The target is a Panacea domain-containing protein: MVKALEVAKYIVQEALHRESPVSNLKLQKLLYFVQGVSLALNNVPAFEDKIVAWKYGPVVEDVYYAYSMYGANDIIIPFEVDLDLAEELKDVVKLVLDELLEFSAIELVKETHVVGSPWSEVSLNDIISTDSIKKYFLEHYING

The starting binder is an antibody Fv: VH: QVQLQESGPGLVKPSQTLSLTCTVSAYSIRAGRGWNWIRQHPGKGLEWIGYIGLFSNTNYNPSLKSRVTISRDTSKNQFSLKLSSVTAADTAVYYCARVGLQYILDSWGQGTTLTVSS VL: DIQMTQSPSSLSASVGDRVTITCRASQNIGNYLAWYQQKPGKVPKPLIYSASNLQSGVPSRFSGSGSGTDFTLTISSLQPEDVATYFCHQQSGNTATFGAGTKLELK

Backbone model:
Amino acid sequence: MVKALEVAKYIVQEALHRESPVSNLKLQKLLYFVQGVSLALNNVPAFEDKIVAWKYGPVVEDVYYAYSMYGANDIIIPFEVDLDLAEELKDVVKLVLDELLEFSAIELVKETHVVGSPWSEVSLNDIISTDSIKKYFLEHYING
Amino acid sequence: QVQLQESGPGLVKPSQTLSLTCTVSAYSIRAGRGWNWIRQHPGKGLEWIGYIGLFSNTNYNPSLKSRVTISRDTSKNQFSLKLSSVTAADTAVYYCARVGLQYILDSWGQGTTLTVSS
Amino acid sequence: DIQMTQSPSSLSASVGDRVTITCRASQNIGNYLAWYQQKPGKVPKPLIYSASNLQSGVPSRFSGSGSGTDFTLTISSLQPEDVATYFCHQQSGNTATFGAGTKLELK
């Protein structure tokens, strides 16, 4: 089980390799989708951190604060680091980026706000449970 | 503003496979959450056929499921319908449509008429 | 699968009348219901999403209500341009269903 910050670093590096850097807001939405896809496809969480319902959708708070110096700007790192992540987890991240990197941050926020979504079913600042996320992803994204 | 356009043969013989393509312009098919096929029989209501969504997840009308395949080709910005073993009962106007963020079909193609006839 | 029963199948009304069209779902669909308007020879267009929310650009005389299994579309004061067929549509799970439609005509 890894920390969400390690997954976030991998997302940022992969987005930069694809010439499509992400803002903190977009990073948070992509982390949410990584967690949901991992739960639905692989029956394991991608990271141990809790996801919390903020005004602009699901957030991993430690990751949000780790990148807060960028404000609303795209995250640009000066050099890559080696990340010791399992190949299965890297495959989940790549799948999520293949499907969602072309979405804007605002479009992803709207996707997380859809009526019946895990975010929509809790109060602001509540934890969004992994069970709720897994169930929603199995119903709407992973199984046909 | 997103635009959808259906294309296909217009006429198909019984027992053959209908193949329709929807070309999406002014919007990336990768950025949409769901791409639908709907048909309307002459003088009748709308029938949802199915969709392809995020992560290539497909969902089909149970009454048609055994005959339907929906796919997408992101490199051509297109998605397609195949309907096998057609009969005269499959004669209809076929629409493609995008489902938006509130589960509403917010953009529709103009429709293409398919006639199944010997 | 979920059946949608829409009534009436057709309706005649005069300009200025209040018009009510209903849909009943065979099981609880929460508020995952939309309403569409199809004018003769045209493609359908959205009116209402999530049972009660008016789509942008739709006149305020249109409204939707209901949740669970019973849903209503209301036109508070019928206008001549409202002649159309109206459809409800549900998508509360992995599949979707349209109601059979209500053809609205002027008297």

The site is largely helical, with a hydrophobic patch flanked by acidic residues. VH F55 sits against target F33, V37, L95, V96, L100, Y141 and I142, while VH R72 and R33 form salt bridges with target E99 and E111, respectively. Numbering is sequential along each chain, not by an antibody scheme. All structures and binding changes here are computed, with no measurement to confirm them. Each variant builds on the best design so far, the reference.

The first variant is VH R30L/Y103K. VH R30 grazes target D98, E99, E102 and F103, and VH Y103 rests on target V114. The pair makes predicted binding much weaker. No reliable pose emerges, so there are no new contacts to interpret, and either substitution could be responsible.

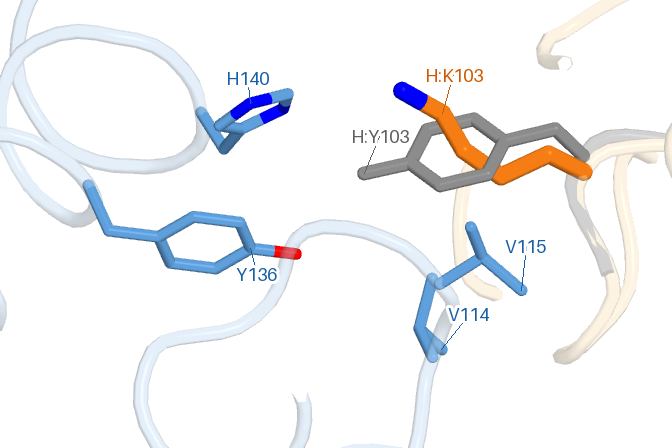
VH Y103K overlaid on the reference pose near target V114, V115, Y136 and H140, with the old side chain gray, the new one orange and target residues blue. These views use one predicted model apiece and draw its polar contacts as dashes; the text follows the consensus of the predictions, so the two can differ.

VL G30Y replaces a CDR-L1 glycine that has no consistent target contact. Modeling suggests that the binder loses a great deal of affinity, and the complex cannot be placed with confidence. The contacts don't explain this, though the loop may need glycine's small size or backbone freedom.

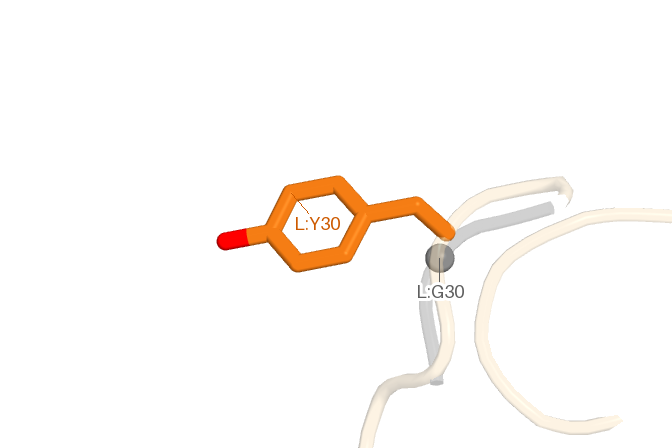
VL G30Y overlaid on the reference pose, with no target residue close enough to show.

VH S56G/N57Y changes two neighbors in CDR-H2. S56 makes no lasting contact, while N57 touches target Y141 and hydrogen-bonds to the backbone of target G144. The pair is predicted to make the binder far superior to the reference, and it is kept. VH Y57 lies along target residues E139 through N143 and hydrogen-bonds to the E139 backbone, while VH G56 just brushes N143. Elsewhere, VH T58 and Y103 gain hydrogen bonds to target N143 and E111, and VH A31 meets target E102. The ring probably helps by covering more surface, with glycine perhaps letting the loop adjust, but their effects aren't separated.

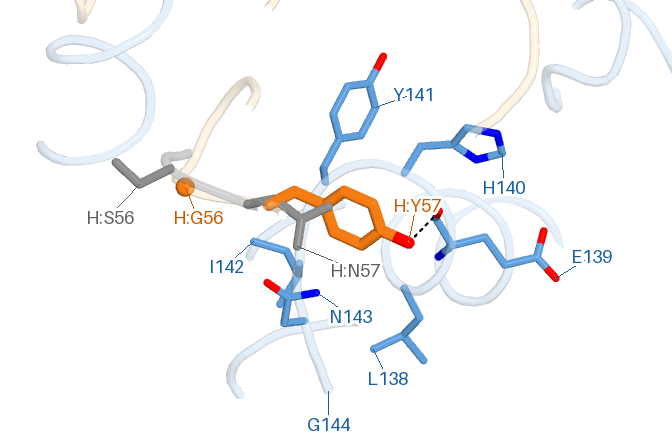
VH S56G/N57Y beside target residues L138 through G144.

Next is VH L54I/L101F. L54 in CDR-H2 contacts target L100, F103 and Y141, and L101 in CDR-H3 contacts target F103, E107 and E111. With both substitutions, the modeled complex appears more stable than the reference, so they carry forward. VH I54 keeps the same partners, while VH F101 adds target K110. At target E102, a hydrogen bond from VH S28 appears and the VH A31 contact goes. The larger ring plausibly fits well against target F103 and the carbon chains of its charged neighbors, although isoleucine may contribute too.

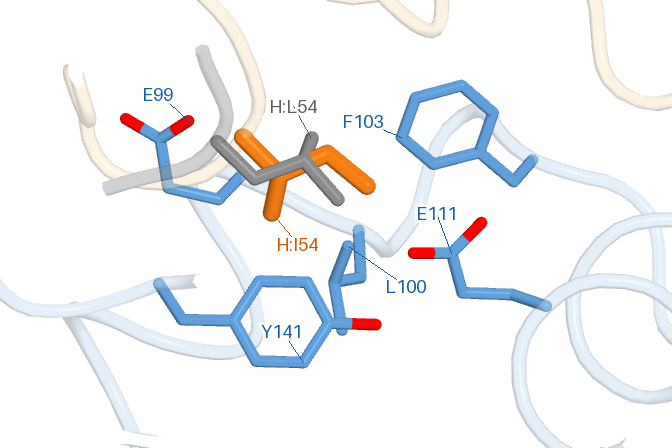
VH L54I with target E99, L100, F103, E111 and Y141.

VH F101N/VL N94L swaps that ring for a small amide and replaces a CDR-L3 asparagine that hydrogen-bonds to target H140. The prediction: a much worse binder. It has no dependable pose. Losing either the aromatic packing or the hydrogen bond could be the cause.

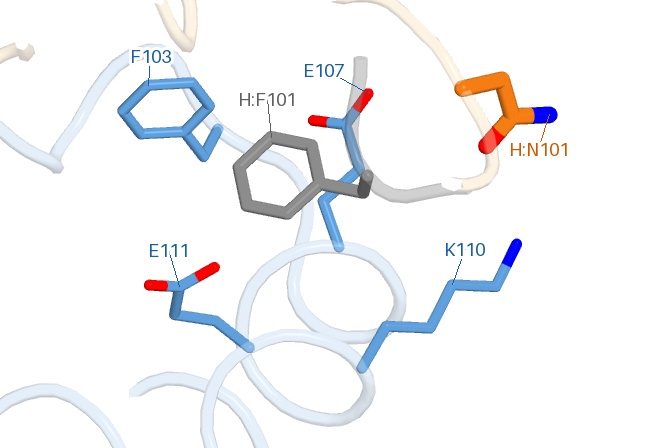
VH F101N overlaid on the reference pose near target F103, E107, K110 and E111.

VH R30T changes a CDR-H1 arginine that, in the current reference, lies against target D98, hydrogen-bonds to its backbone and forms a salt bridge with target E99. This sequence is predicted to bind far more loosely. The binder adopts a different pose, with VH T30 against target I142. A short, neutral side chain presumably cannot hold the loop at the acidic patch.

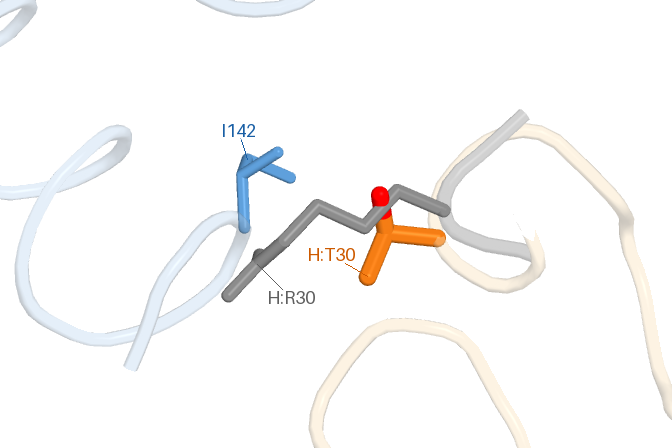
VH R30T near target I142, with the earlier binder overlaid on the variant's pose.

VL G93T adds a side chain at a CDR-L3 position with no steady hold on the target. It makes essentially no difference to predicted binding and is not kept. The threonine finds no partner either. Hydrogen bonds shift elsewhere, apparently to little net effect: VH G56 replaces VH T58 at target N143, and VL Y32 and N94 reach the backbones of target V115 and E139.

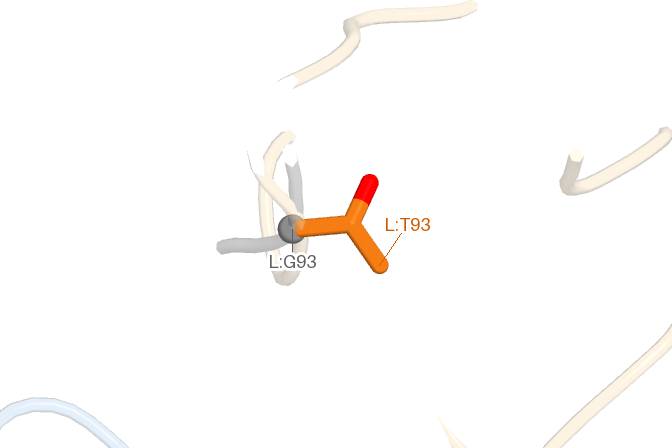
VL G93T, with no target residue near enough to draw.

VH R30H/Y51N replaces the arginine at target D98 and E99, along with a CDR-H2 tyrosine that skims target H140. Modeling suggests a large loss of affinity, and no convincing pose is found. Histidine is shorter than arginine and mostly neutral, so it may suit the acidic patch poorly, but losing the tyrosine could matter as well.

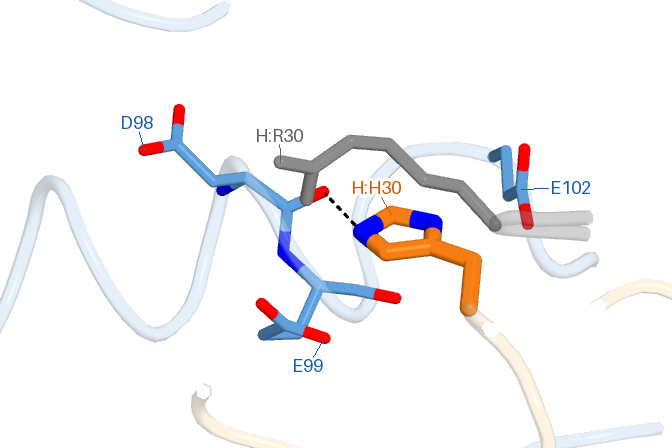
VH R30H with target D98, E99 and E102.

In VH R33Y/VL Y32D, the original arginine pairs with target E111, and the original tyrosine covers target V114 and V115. The combination is expected to make the binder far inferior to the reference. Its placement is too uncertain to read contacts from. Removing a salt bridge and putting a carboxylate beside two valines are both plausible costs.

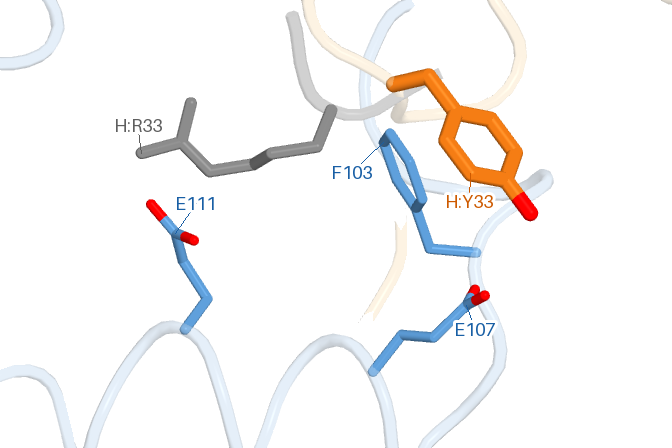
VH R33Y overlaid on the reference pose near target F103, E107 and E111.

VH R30K puts lysine in place of the arginine that engages target D98 and E99. The modeled complex appears about as stable as the reference, which keeps its arginine. Lysine only lightly touches target D98, E99, E102 and F103, and VH T58 loses its hydrogen bond to target N143. Set beside threonine, this suggests that a long, positive side chain matters more here than arginine's exact bonds.

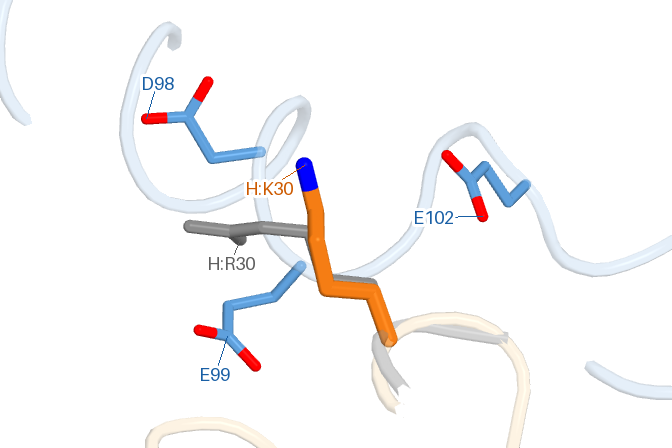
VH R30K with target D98, E99 and E102.

VH Q102D changes a CDR-H3 glutamine that only just reaches target K110. The computed result: a better binder, which becomes the reference. VH D102 forms a salt bridge with that lysine, while VH S28 loses its hydrogen bond to target E102. The gain likely comes from matching a positive charge on an otherwise acidic surface.

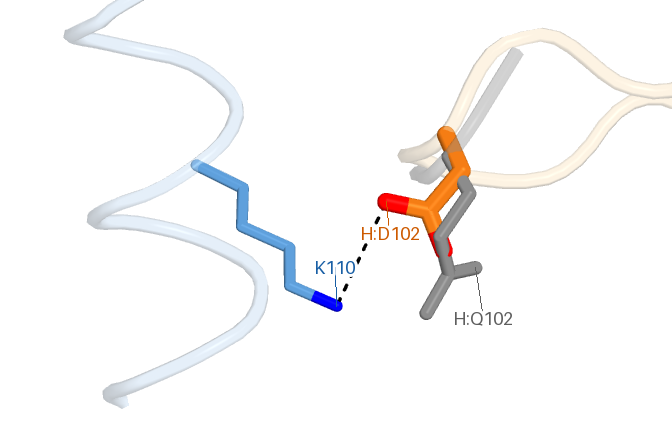
VH Q102D beside target K110.

VH G100N replaces a CDR-H3 glycine with no regular target contact. The resulting sequence is predicted to bind more tightly, and the substitution is kept. Asparagine makes no steady contact either, so the interface offers no explanation. An effect on loop shape is one possibility.

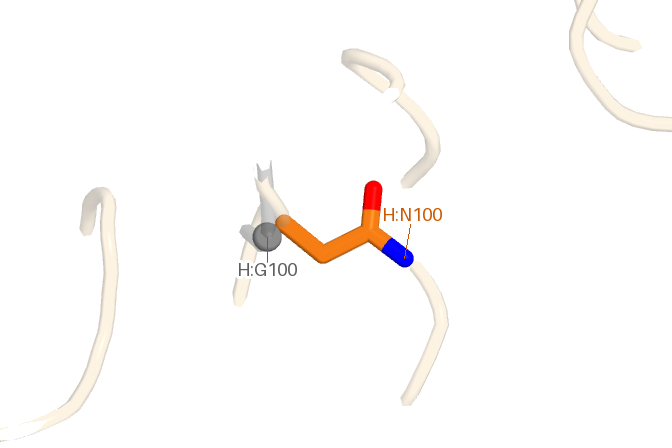
VH G100N, with no target residue within drawing range.

VL N94K alters an asparagine that now sits at the fringe of target E139 and H140. It leaves predicted binding about the same and is not carried forward. Lysine lies against target E139 and forms a salt bridge with it. The cost of desolvating and ordering a flexible side chain may cancel that gain.

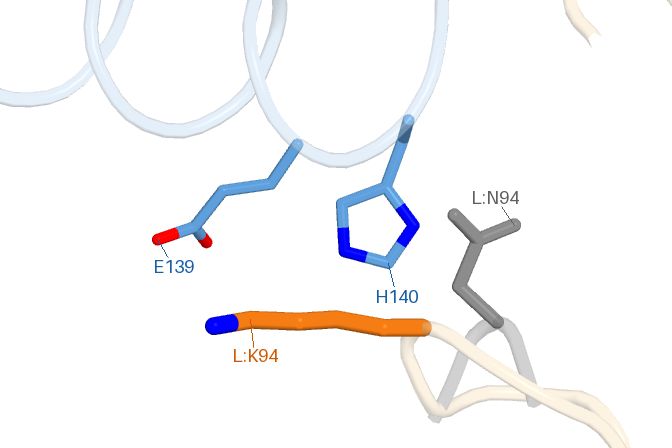
VL N94K with target E139 and H140.

VH Y103F removes the hydroxyl from a tyrosine that hydrogen-bonds to target E111 and rests on target V114. Modeling suggests that the binder retains its affinity, and the reference stands. The ring still meets V114. VH G56 and VL N94 gain hydrogen bonds to target N143 and H140, while VH R30 loses its bond to target D98. The hydroxyl therefore seems dispensable.

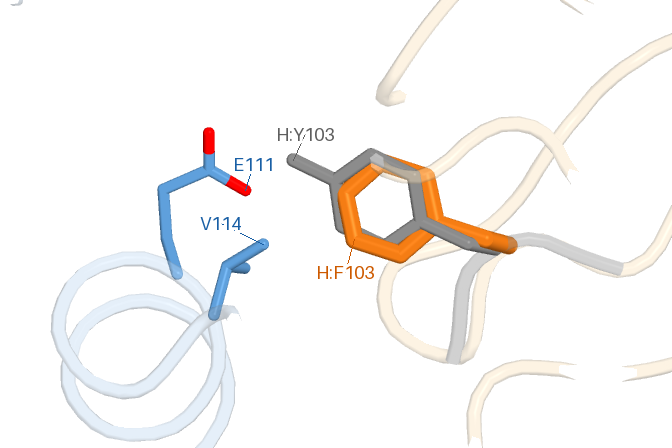
VH Y103F with target E111 and V114.

VH R33S shortens the CDR-H1 residue that lies against target E111 and forms a salt bridge with it. This is predicted to make the binder inferior to the reference. Serine merely brushes target F103. The lost charge pair is the likely reason, and a new backbone hydrogen bond from VH G56 to target N143 apparently doesn't compensate.

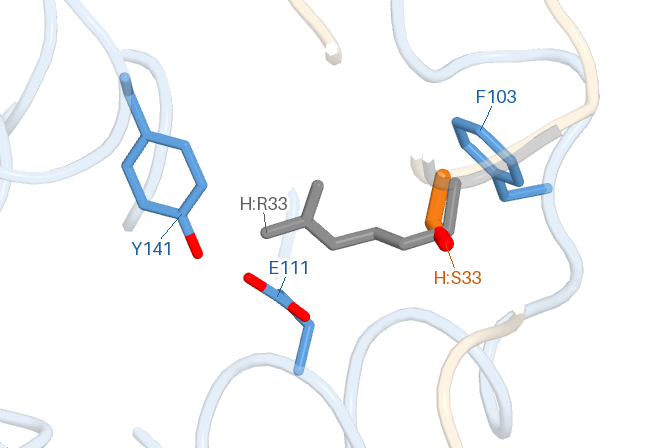
VH R33S with target F103, E111 and Y141.

The best design overall carries VH L54I/S56G/N57Y/G100N/L101F/Q102D and is predicted to bind far better than the start, with a confidently modeled interface: VH: QVQLQESGPGLVKPSQTLSLTCTVSAYSIRAGRGWNWIRQHPGKGLEWIGYIGIFGYTNYNPSLKSRVTISRDTSKNQFSLKLSSVTAADTAVYYCARVNFDYILDSWGQGTTLTVSS VL: DIQMTQSPSSLSASVGDRVTITCRASQNIGNYLAWYQQKPGKVPKPLIYSASNLQSGVPSRFSGSGSGTDFTLTISSLQPEDVATYFCHQQSGNTATFGAGTKLELK

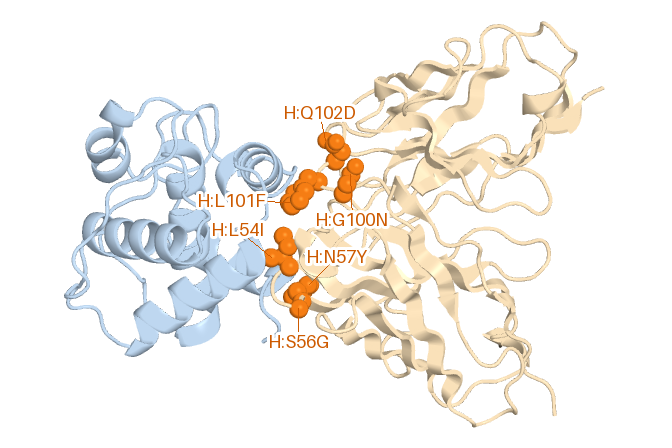
The final complex, with the target pale blue, the binder pale orange and side chains that differ from the start as orange spheres.

For this target, the predictions favor a hydrophobic center built on CDR-H2. VH F55, never varied, fills the main patch, with VH I54 alongside and VH Y57, next to G56, covering target E139 through N143. In CDR-H3 they favor rings at VH 101, against target F103, and VH 103, against target V114, where tyrosine and phenylalanine serve about equally. Much of this evidence comes from paired substitutions, so individual credit is uncertain. VH N100 is also favored, for reasons the contacts don't show.

Around that center, the predictions favor matched charges: arginine or lysine at VH 30 near target D98 and E99, arginine at VH 33 for target E111, and aspartate at VH 102 for target K110. The unvaried VH R72 also pairs with target E99. They argue against short, neutral residues at VH 30 or 33, against tyrosine at VL 30 and, less certainly, against trading the rings at VH 101, VH 103 or VL 32 for polar or charged side chains. An extra salt bridge from VL 94 brings no predicted benefit.